# Antibody variants against a DUF771 protein

The target is a DUF771 domain-containing protein from Bacillaceae, and the sequence used may be a single domain of it. The antibody Fv is modelled against a site of helices and loops that mixes charged and nonpolar side chains.

Target: MSKVWWSMQDLKERTGYSEDWLKENILLHPRYRQMLDLENGGFVYYPERKGERWCFIASQMEEFLQKHFRDIFTKKGDTHANQKPLVR

Starting Fv: VH: QVQLQQSGPRLVRPSQTLSLTCAISGDSISSGYNRWSWIRQSPSRGLEWLGRTPGHSSSFNDYAVSVKSRITVNPDTSRNQFTLQLNSVTPEDTALYYCARVDLRGSSAREAFDYWGQGTLVTVSS VL: QSALTQPASVSGSPGQSITISCTGTSSDVGYYDFVSWYQQHPDKAPKVLLYEVSKRPSGVSSRFSGSKSGNTASLTISGLQAEDQADYHCSSVTEPNTWVFGGGTKLTVL

Computed backbone of the complex, before any changes:
Amino acid sequence: MSKVWWSMQDLKERTGYSEDWLKENILLHPRYRQMLDLENGGFVYYPERKGERWCFIASQMEEFLQKHFRDIFTKKGDTHANQKPLVR
Amino acid sequence: QVQLQQSGPRLVRPSQTLSLTCAISGDSISSGYNRWSWIRQSPSRGLEWLGRTPGHSSSFNDYAVSVKSRITVNPDTSRNQFTLQLNSVTPEDTALYYCARVDLRGSSAREAFDYWGQGTLVTVSS
Amino acid sequence: QSALTQPASVSGSPGQSITISCTGTSSDVGYYDFVSWYQQHPDKAPKVLLYEVSKRPSGVSSRFSGSKSGNTASLTISGLQAEDQADYHCSSVTEPNTWVFGGGTKLTVL
Repeated sequence: MSKVWWSMQDLKERTGYSEDWLKENILLHPRYRQMLDLENGGFVYYPERKGERWCFIASQMEEFLQKHFRDIFTKKGDTHANQKPLVR
Repeated sequence: QVQLQQSGPRLVRPSQTLSLTCAISGDSISSGYNRWSWIRQSPSRGLEWLGRTPGHSSSFNDYAVSVKSRITVNPDTSRNQFTLQLNSVTPEDTALYYCARVDLRGSSAREAFDYWGQGTLVTVSS
Repeated sequence: QSALTQPASVSGSPGQSITISCTGTSSDVGYYDFVSWYQQHPDKAPKVLLYEVSKRPSGVSSRFSGSKSGNTASLTISGLQAEDQADYHCSSVTEPNTWVFGGGTKLTVL
């Protein structure tokens, strides 16, 4: 039976990536946080206090990962490659 | 209360490495919800962000394009501090250097530099 | 050559309102709502005044307000006071996951 709400552990198991990788490349990346954070009308609960846990609406997180797969794995290189125009 | 205390040499010779340390009190460098940055300020360029570390690992550091070939930011979780190393300096690297925190959790000022070090004026001269 | 453009200076008399602009691009100010403003008095480190365009940290006067339209963010200071005389800096998140600052604006209170 599929969970309707995912924990961080569920996200790690379903993606095969570490918590640090998921945070740095998706969850805390400003491009995606702006759309994911419940505070901004998204579907991911970002822990604010010590002891709080991440929570994801499973169906929406799956749809997000599928829709943004190409962007995450190609545009992510922009963070590491950092090929911004010189206008900065 | 969070405080950032800077230390390091104030005079560096051209072609050498500029090295500064930022010690953190009142917060943990490795919490995962902060980003620890170096920023410099000069009359000609104003404030210039140089780079950041998430603190728990240097594998996810980000650096400004202008310095990324010369910069390293090293977190040290055991000492609750992080360092700036800028290689091959020239007189154009003369600036007032700050360390600063970004609180991604939003308890203070989400996605902004909410705490700053006192500043260290570094002169690059023969 | 700052990534964000601010006027070099502005001035106003006590009690007046002034606005400082911060113009970027569709890759920073125009895309992200992570725009912040900093006040810097002489020989002091900058202090955050606004974050997320218009939000004020605890302890910051409601005389400071912010807005954004297109690629331009604005800081408005109402009821100018002598202690508002300082340098003001804007910043934005930009692609890829980095920070840029404006060139700074010197505010003189006449």

Every structure and effect on binding here comes from a prediction model, and none from a laboratory test. Binder residues are marked HC (heavy chain) or LC (light chain), and unmarked residues are the target's. Numbering is sequential along each chain and follows no antibody scheme. Each trial mutates the parent, the best design so far.

## The CDR-L3 loop

LC Pro96 rests against Asp78 in a target loop. Would LC P96T leave the Fv binding any differently from the parent?

Yes, it is predicted to bind far more strongly, and it becomes the parent. The threonine only grazes Gly77 and Asp78, so its own contacts do not explain the gain. Elsewhere, HC His56 meets Glu24 and HC Phe60 gains a backbone hydrogen bond with His80, while LC Tyr31 loses its contacts. Removing proline's backbone constraint may let the interface settle differently.

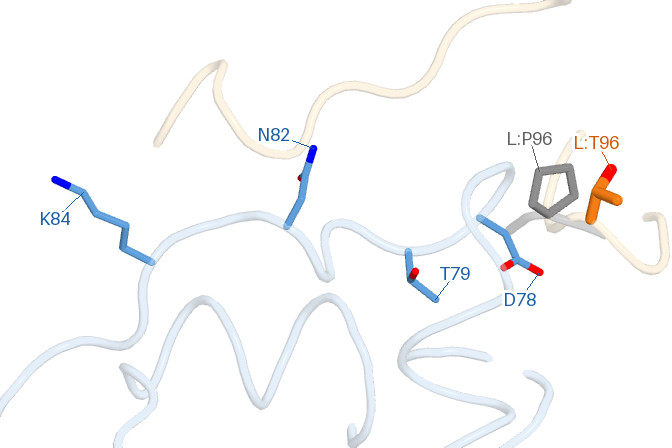
LC P96T is shown with the old side chain in gray, the new one in orange, and target Asp78, Thr79, Asn82 and Lys84 in blue. These views use one predicted model apiece and draw its polar contacts as dashes; a bond that most other predictions lack is treated as absent in the text.

LC Val93 lightly brushes Pro30. What does LC V93Y do to binding?

It severely impairs predicted binding, so the parent stays. The variant cannot be placed reliably on the target, leaving its contacts unknown. A tyrosine ring may be too large for the space valine occupies.

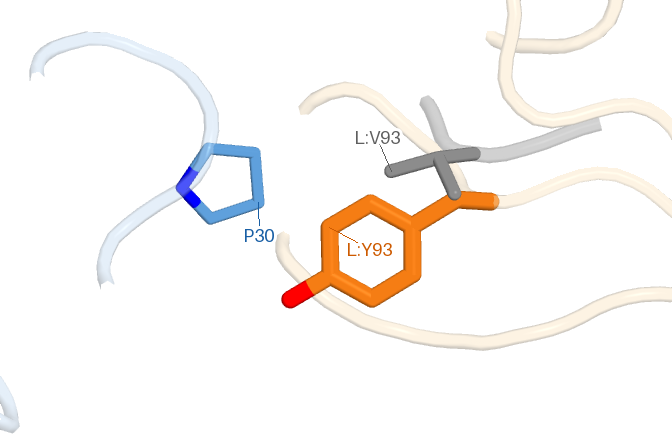
LC V93Y is shown beside target Pro30.

## CDR-H3 near Leu28 and Pro30

In the parent, HC Glu111 makes only glancing contact with Leu28 and Pro30. Is the HC E111Y variant worse at binding?

No, it is predicted to be better, and the mutation is carried forward. The tyrosine hydrogen-bonds to the Leu28 backbone and to Arg33, and also lies against Arg33. It probably suits this spot because its ring offers a flat face to the arginine, while its hydroxyl can both donate and accept hydrogen bonds.

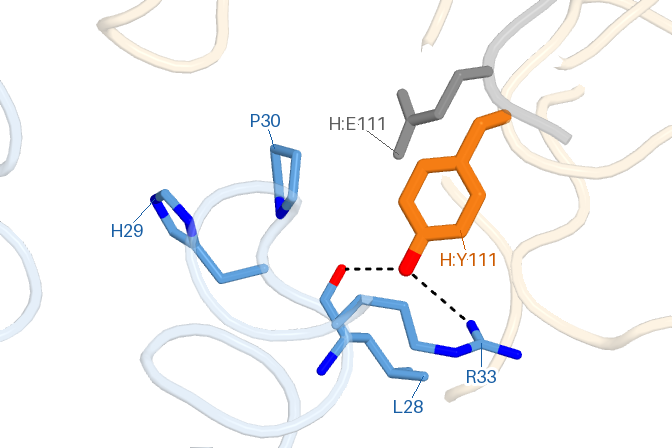
HC E111Y is shown with target Leu28, His29, Pro30 and Arg33.

HC Tyr111 now links Leu28 and Arg33. Would HC Y111W change how the Fv binds?

Yes, it is expected to bind far more weakly, and tyrosine stays. No dependable model of the complex emerges. Tryptophan is bulkier and lacks the hydroxyl, and either difference could be responsible.

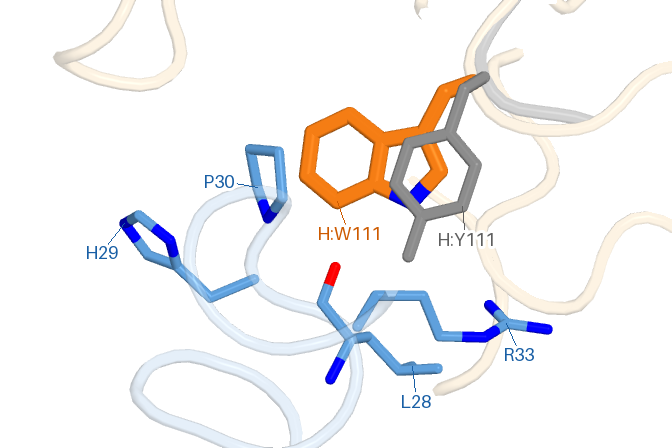
HC Y111W is laid onto the parent's pose beside target Leu28, His29, Pro30 and Arg33.

## The CDR-L1 loop

LC Tyr32 lies against Pro30 and Arg31 and hydrogen-bonds to the Arg31 backbone. How does LC Y32R affect binding?

It greatly impairs computed binding and is dropped. The pose is too uncertain to show new contacts. Plausibly, arginine gives up the ring's fit against Pro30 while bringing a positive charge close to Arg31.

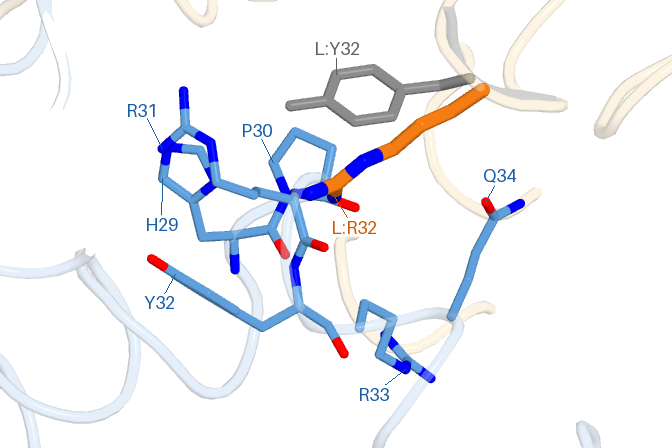
LC Y32R is laid onto the parent's pose beside the target stretch from His29 to Gln34.

LC Phe34 contacts Pro30 and Gln34. Is the LC F34L variant worse at binding than the parent?

No, it is modelled as better, and it becomes the parent. Leucine keeps the Pro30 contact, and LC Tyr32 takes over the packing against Gln34. HC Arg105 loses touch with Glu48, as does LC Val93 with Pro30. A smaller nonpolar side chain may let the neighbouring tyrosine sit better, though the contacts alone do not settle this.

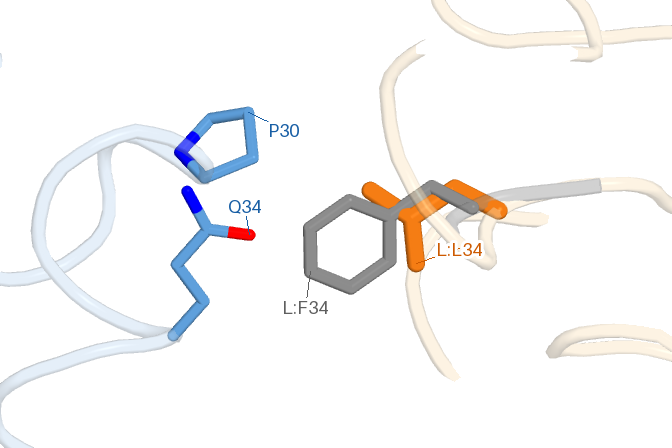
LC F34L is shown with target Pro30 and Gln34.

## Across the two CDR3 loops

HC Arg110 forms a salt bridge with Glu39 while sitting near the like charge of Arg33. Would HC R110N make any difference to binding?

Yes, predicted binding is far weaker, and the parent stands. The Fv shifts on the target, the asparagine just brushes Lys84, and HC contacts with Lys23 and Gln83 disappear. The salt bridge seems to be worth more than any relief from repulsion by Arg33.

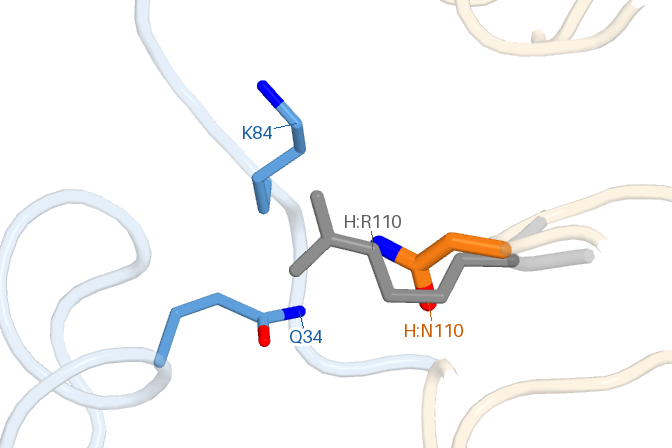
HC R110N is shown with the parent laid onto the new pose, near target Gln34 and Lys84.

LC Thr96 sits against Gly77 in the current parent. What does LC T96S do to binding?

It leaves predicted binding essentially unchanged, so threonine stays. Serine packs against Asp78 instead. Threonine's extra methyl group appears to contribute little.

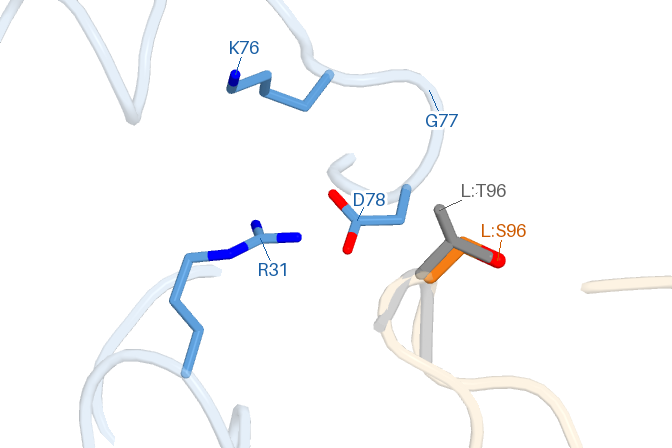
LC T96S is shown with target Arg31, Lys76, Gly77 and Asp78.

HC Tyr111 lies against Pro30 and Arg33 and hydrogen-bonds to Arg33 and the Leu28 backbone. With LC Leu34 now present, is the HC Y111W variant worse at binding than the parent?

Yes, it is predicted to be far worse and is set aside. In a shifted pose, tryptophan keeps the Pro30 contact but loses both hydrogen bonds and the packing on Arg33. This suggests that an aromatic ring is not enough, and that tyrosine's size and hydroxyl matter.

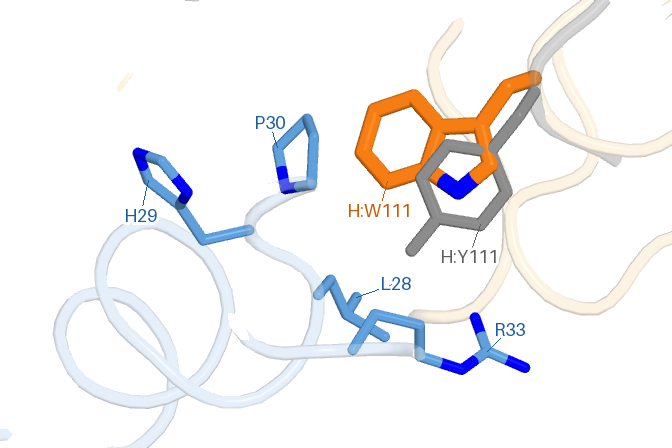
HC Y111W is shown with target Leu28, His29, Pro30 and Arg33.

HC Arg110 still pairs with Glu39, close to Arg33. Would HC R110K leave the Fv binding any differently?

No, computed binding is about the same, and arginine is retained. Lysine makes the same salt bridge and also sits near Arg33. Taken with the asparagine result, this points to a long, positively charged side chain as the requirement, with no special need for arginine's guanidinium group.

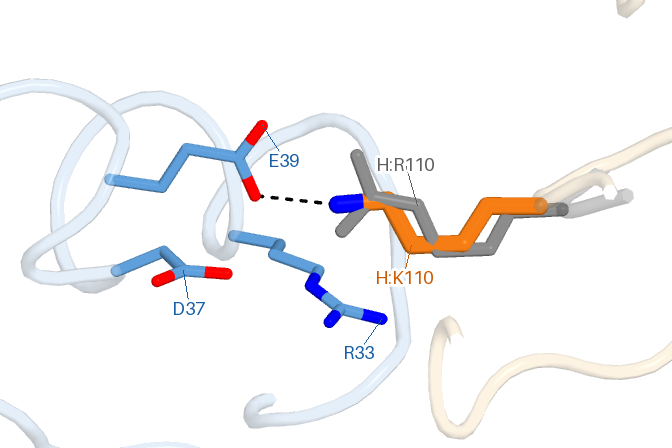
HC R110K is shown with target Arg33, Asp37 and Glu39.

LC Thr96 has Gly77 as its packing partner. What effect does LC T96N have on binding?

Modelled binding hardly changes, and the parent is kept. Asparagine only skims Asp78. Since threonine, serine and asparagine perform alike with different contacts, the earlier gain here probably came from replacing proline.

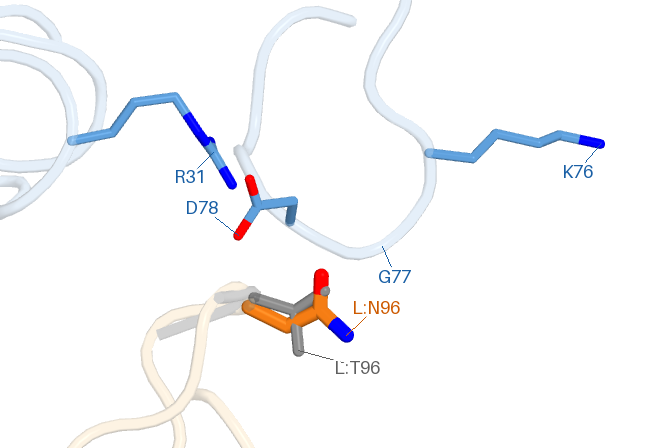
LC T96N is shown with target Arg31, Lys76, Gly77 and Asp78.

## The CDR-H2 and CDR-H1 loops

HC Phe60, in CDR-H2, nestles among Asp20, Trp21, Glu24, His80 and Gln83. Is the HC F60N variant worse at binding than the parent?

Yes, it is predicted to be worse and is not kept. Of those partners, asparagine retains only Glu24. HC Arg52 gains a salt bridge with Glu24, but this apparently cannot make up for the broad packing surface of the ring.

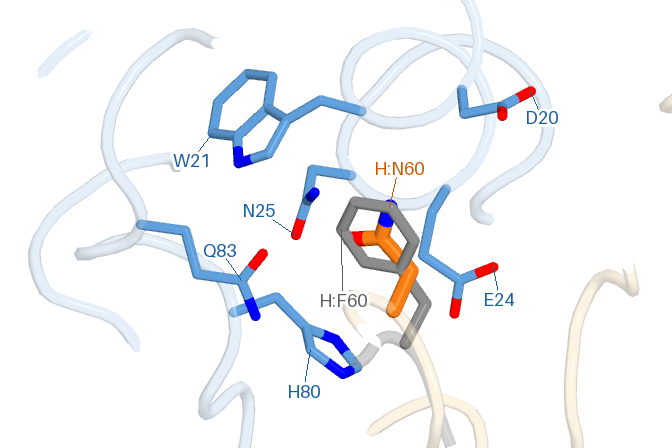
HC F60N is shown with target Asp20, Trp21, Glu24, His80 and Gln83.

The same ring spans the helix bearing Trp21 and the segment around His80. Would HC F60R alter binding?

Yes, the Fv is expected to bind more weakly, so phenylalanine stays. Arginine packs against Trp21 and His80, makes a backbone hydrogen bond with His80 and hydrogen-bonds to Gln83, but no longer packs against Asp20 or Glu24. Both polar replacements fall short, suggesting that this spot prefers a flat nonpolar group despite the acids around it.

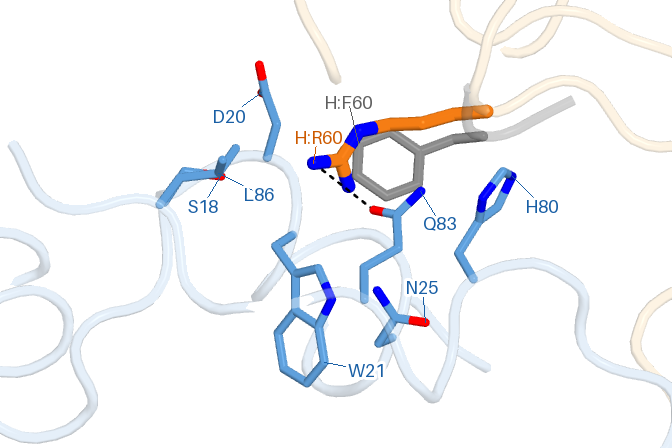
HC F60R is shown with target Asp20, Trp21, His80 and Gln83.

HC Tyr33, in CDR-H1, leans on Lys23 and Trp54 and hydrogen-bonds to Trp54. What does HC Y33Q do to binding?

It sharply impairs predicted binding, and the parent remains. Glutamine makes only faint contact with Leu28, Pro47 and Trp54, and other HC contacts with Lys23 and Gln83 are lost. A slim, flexible amide probably cannot fill the space that the ring covers.

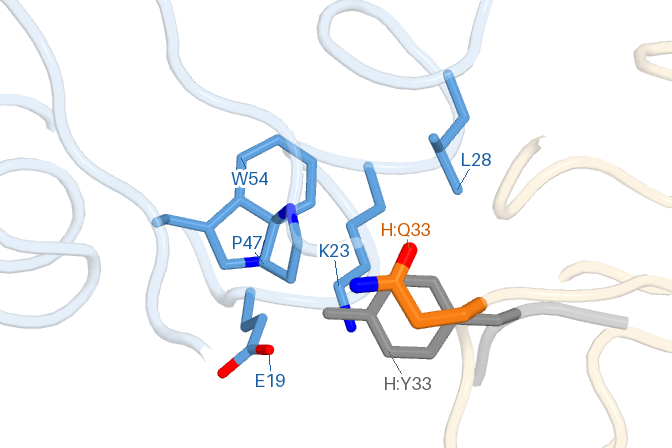
HC Y33Q is shown with target Lys23, Leu28, Pro47 and Trp54.

HC Asn61, in CDR-H2, makes a backbone hydrogen bond with His80. Does the HC N61P variant bind worse than the parent?

Yes, far worse in the prediction, and it is discarded. Proline finds no stable contact and the pose shifts, with HC Phe60 leaving Asp20 and meeting His29 and Pro30. Proline lacks a backbone NH and restricts backbone angles, so it may both break the hydrogen bond and reshape the loop.

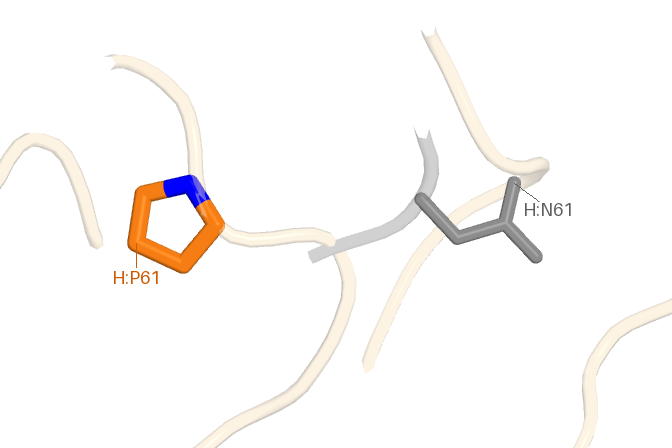
HC N61P is shown with the parent laid onto the new pose and no target residue close enough to draw.

HC Tyr33 touches Lys23 and Trp54, with a hydrogen bond to the latter. Would HC Y33W leave the Fv binding any differently?

No, predicted binding is comparable, and tyrosine stays. Tryptophan lacks that hydrogen bond but packs against Lys23, Leu28, Pro47 and Trp54. Set beside glutamine, it suggests that a broad aromatic surface is what counts here.

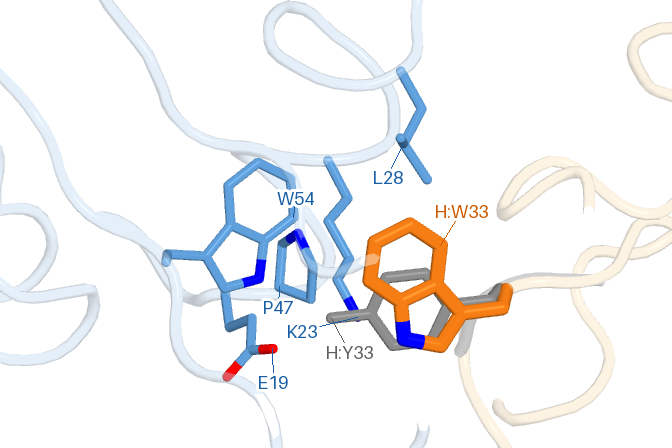
HC Y33W is shown with target Lys23, Leu28, Pro47 and Trp54.

## The interface as a whole

The best design carries HC E111Y, LC F34L and LC P96T, and is predicted to bind far better than the starting Fv.

Final Fv: VH: QVQLQQSGPRLVRPSQTLSLTCAISGDSISSGYNRWSWIRQSPSRGLEWLGRTPGHSSSFNDYAVSVKSRITVNPDTSRNQFTLQLNSVTPEDTALYYCARVDLRGSSARYAFDYWGQGTLVTVSS VL: QSALTQPASVSGSPGQSITISCTGTSSDVGYYDLVSWYQQHPDKAPKVLLYEVSKRPSGVSSRFSGSKSGNTASLTISGLQAEDQADYHCSSVTETNTWVFGGGTKLTVL

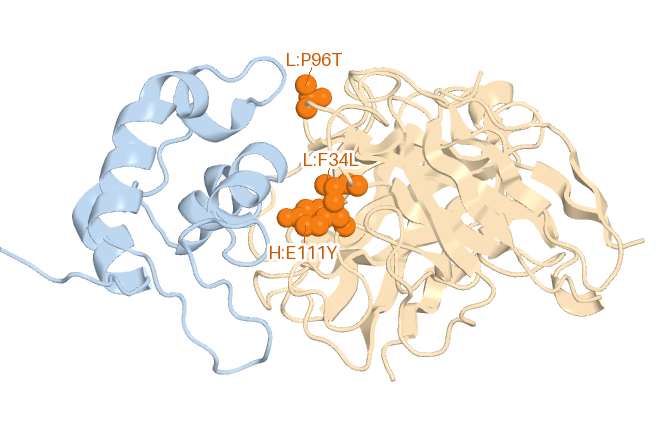
The final complex is shown with the target in pale blue, the binder in pale orange, and the side chains that differ from the start as orange spheres.

The predictions favor a binder that fits closely around the target stretch from Leu28 to Gln34. They prefer tyrosine at HC 111 and LC 32, each combining ring packing with a hydrogen bond to the target backbone. Beside Pro30 they prefer modest nonpolar side chains, leucine at LC 34 and valine at LC 93. At LC 96, threonine, serine and asparagine serve about equally.

Further out, they favor arginine or lysine at HC 110 to pair with Glu39, phenylalanine at HC 60 between Trp21 and His80, and tyrosine or tryptophan at HC 33 against Lys23 and Trp54.

They disfavor proline at LC 96 and HC 61, larger side chains at LC 93 and HC 111, loss of the positive charge at HC 110, and flexible polar replacements for the rings at HC 33, HC 60 and LC 32.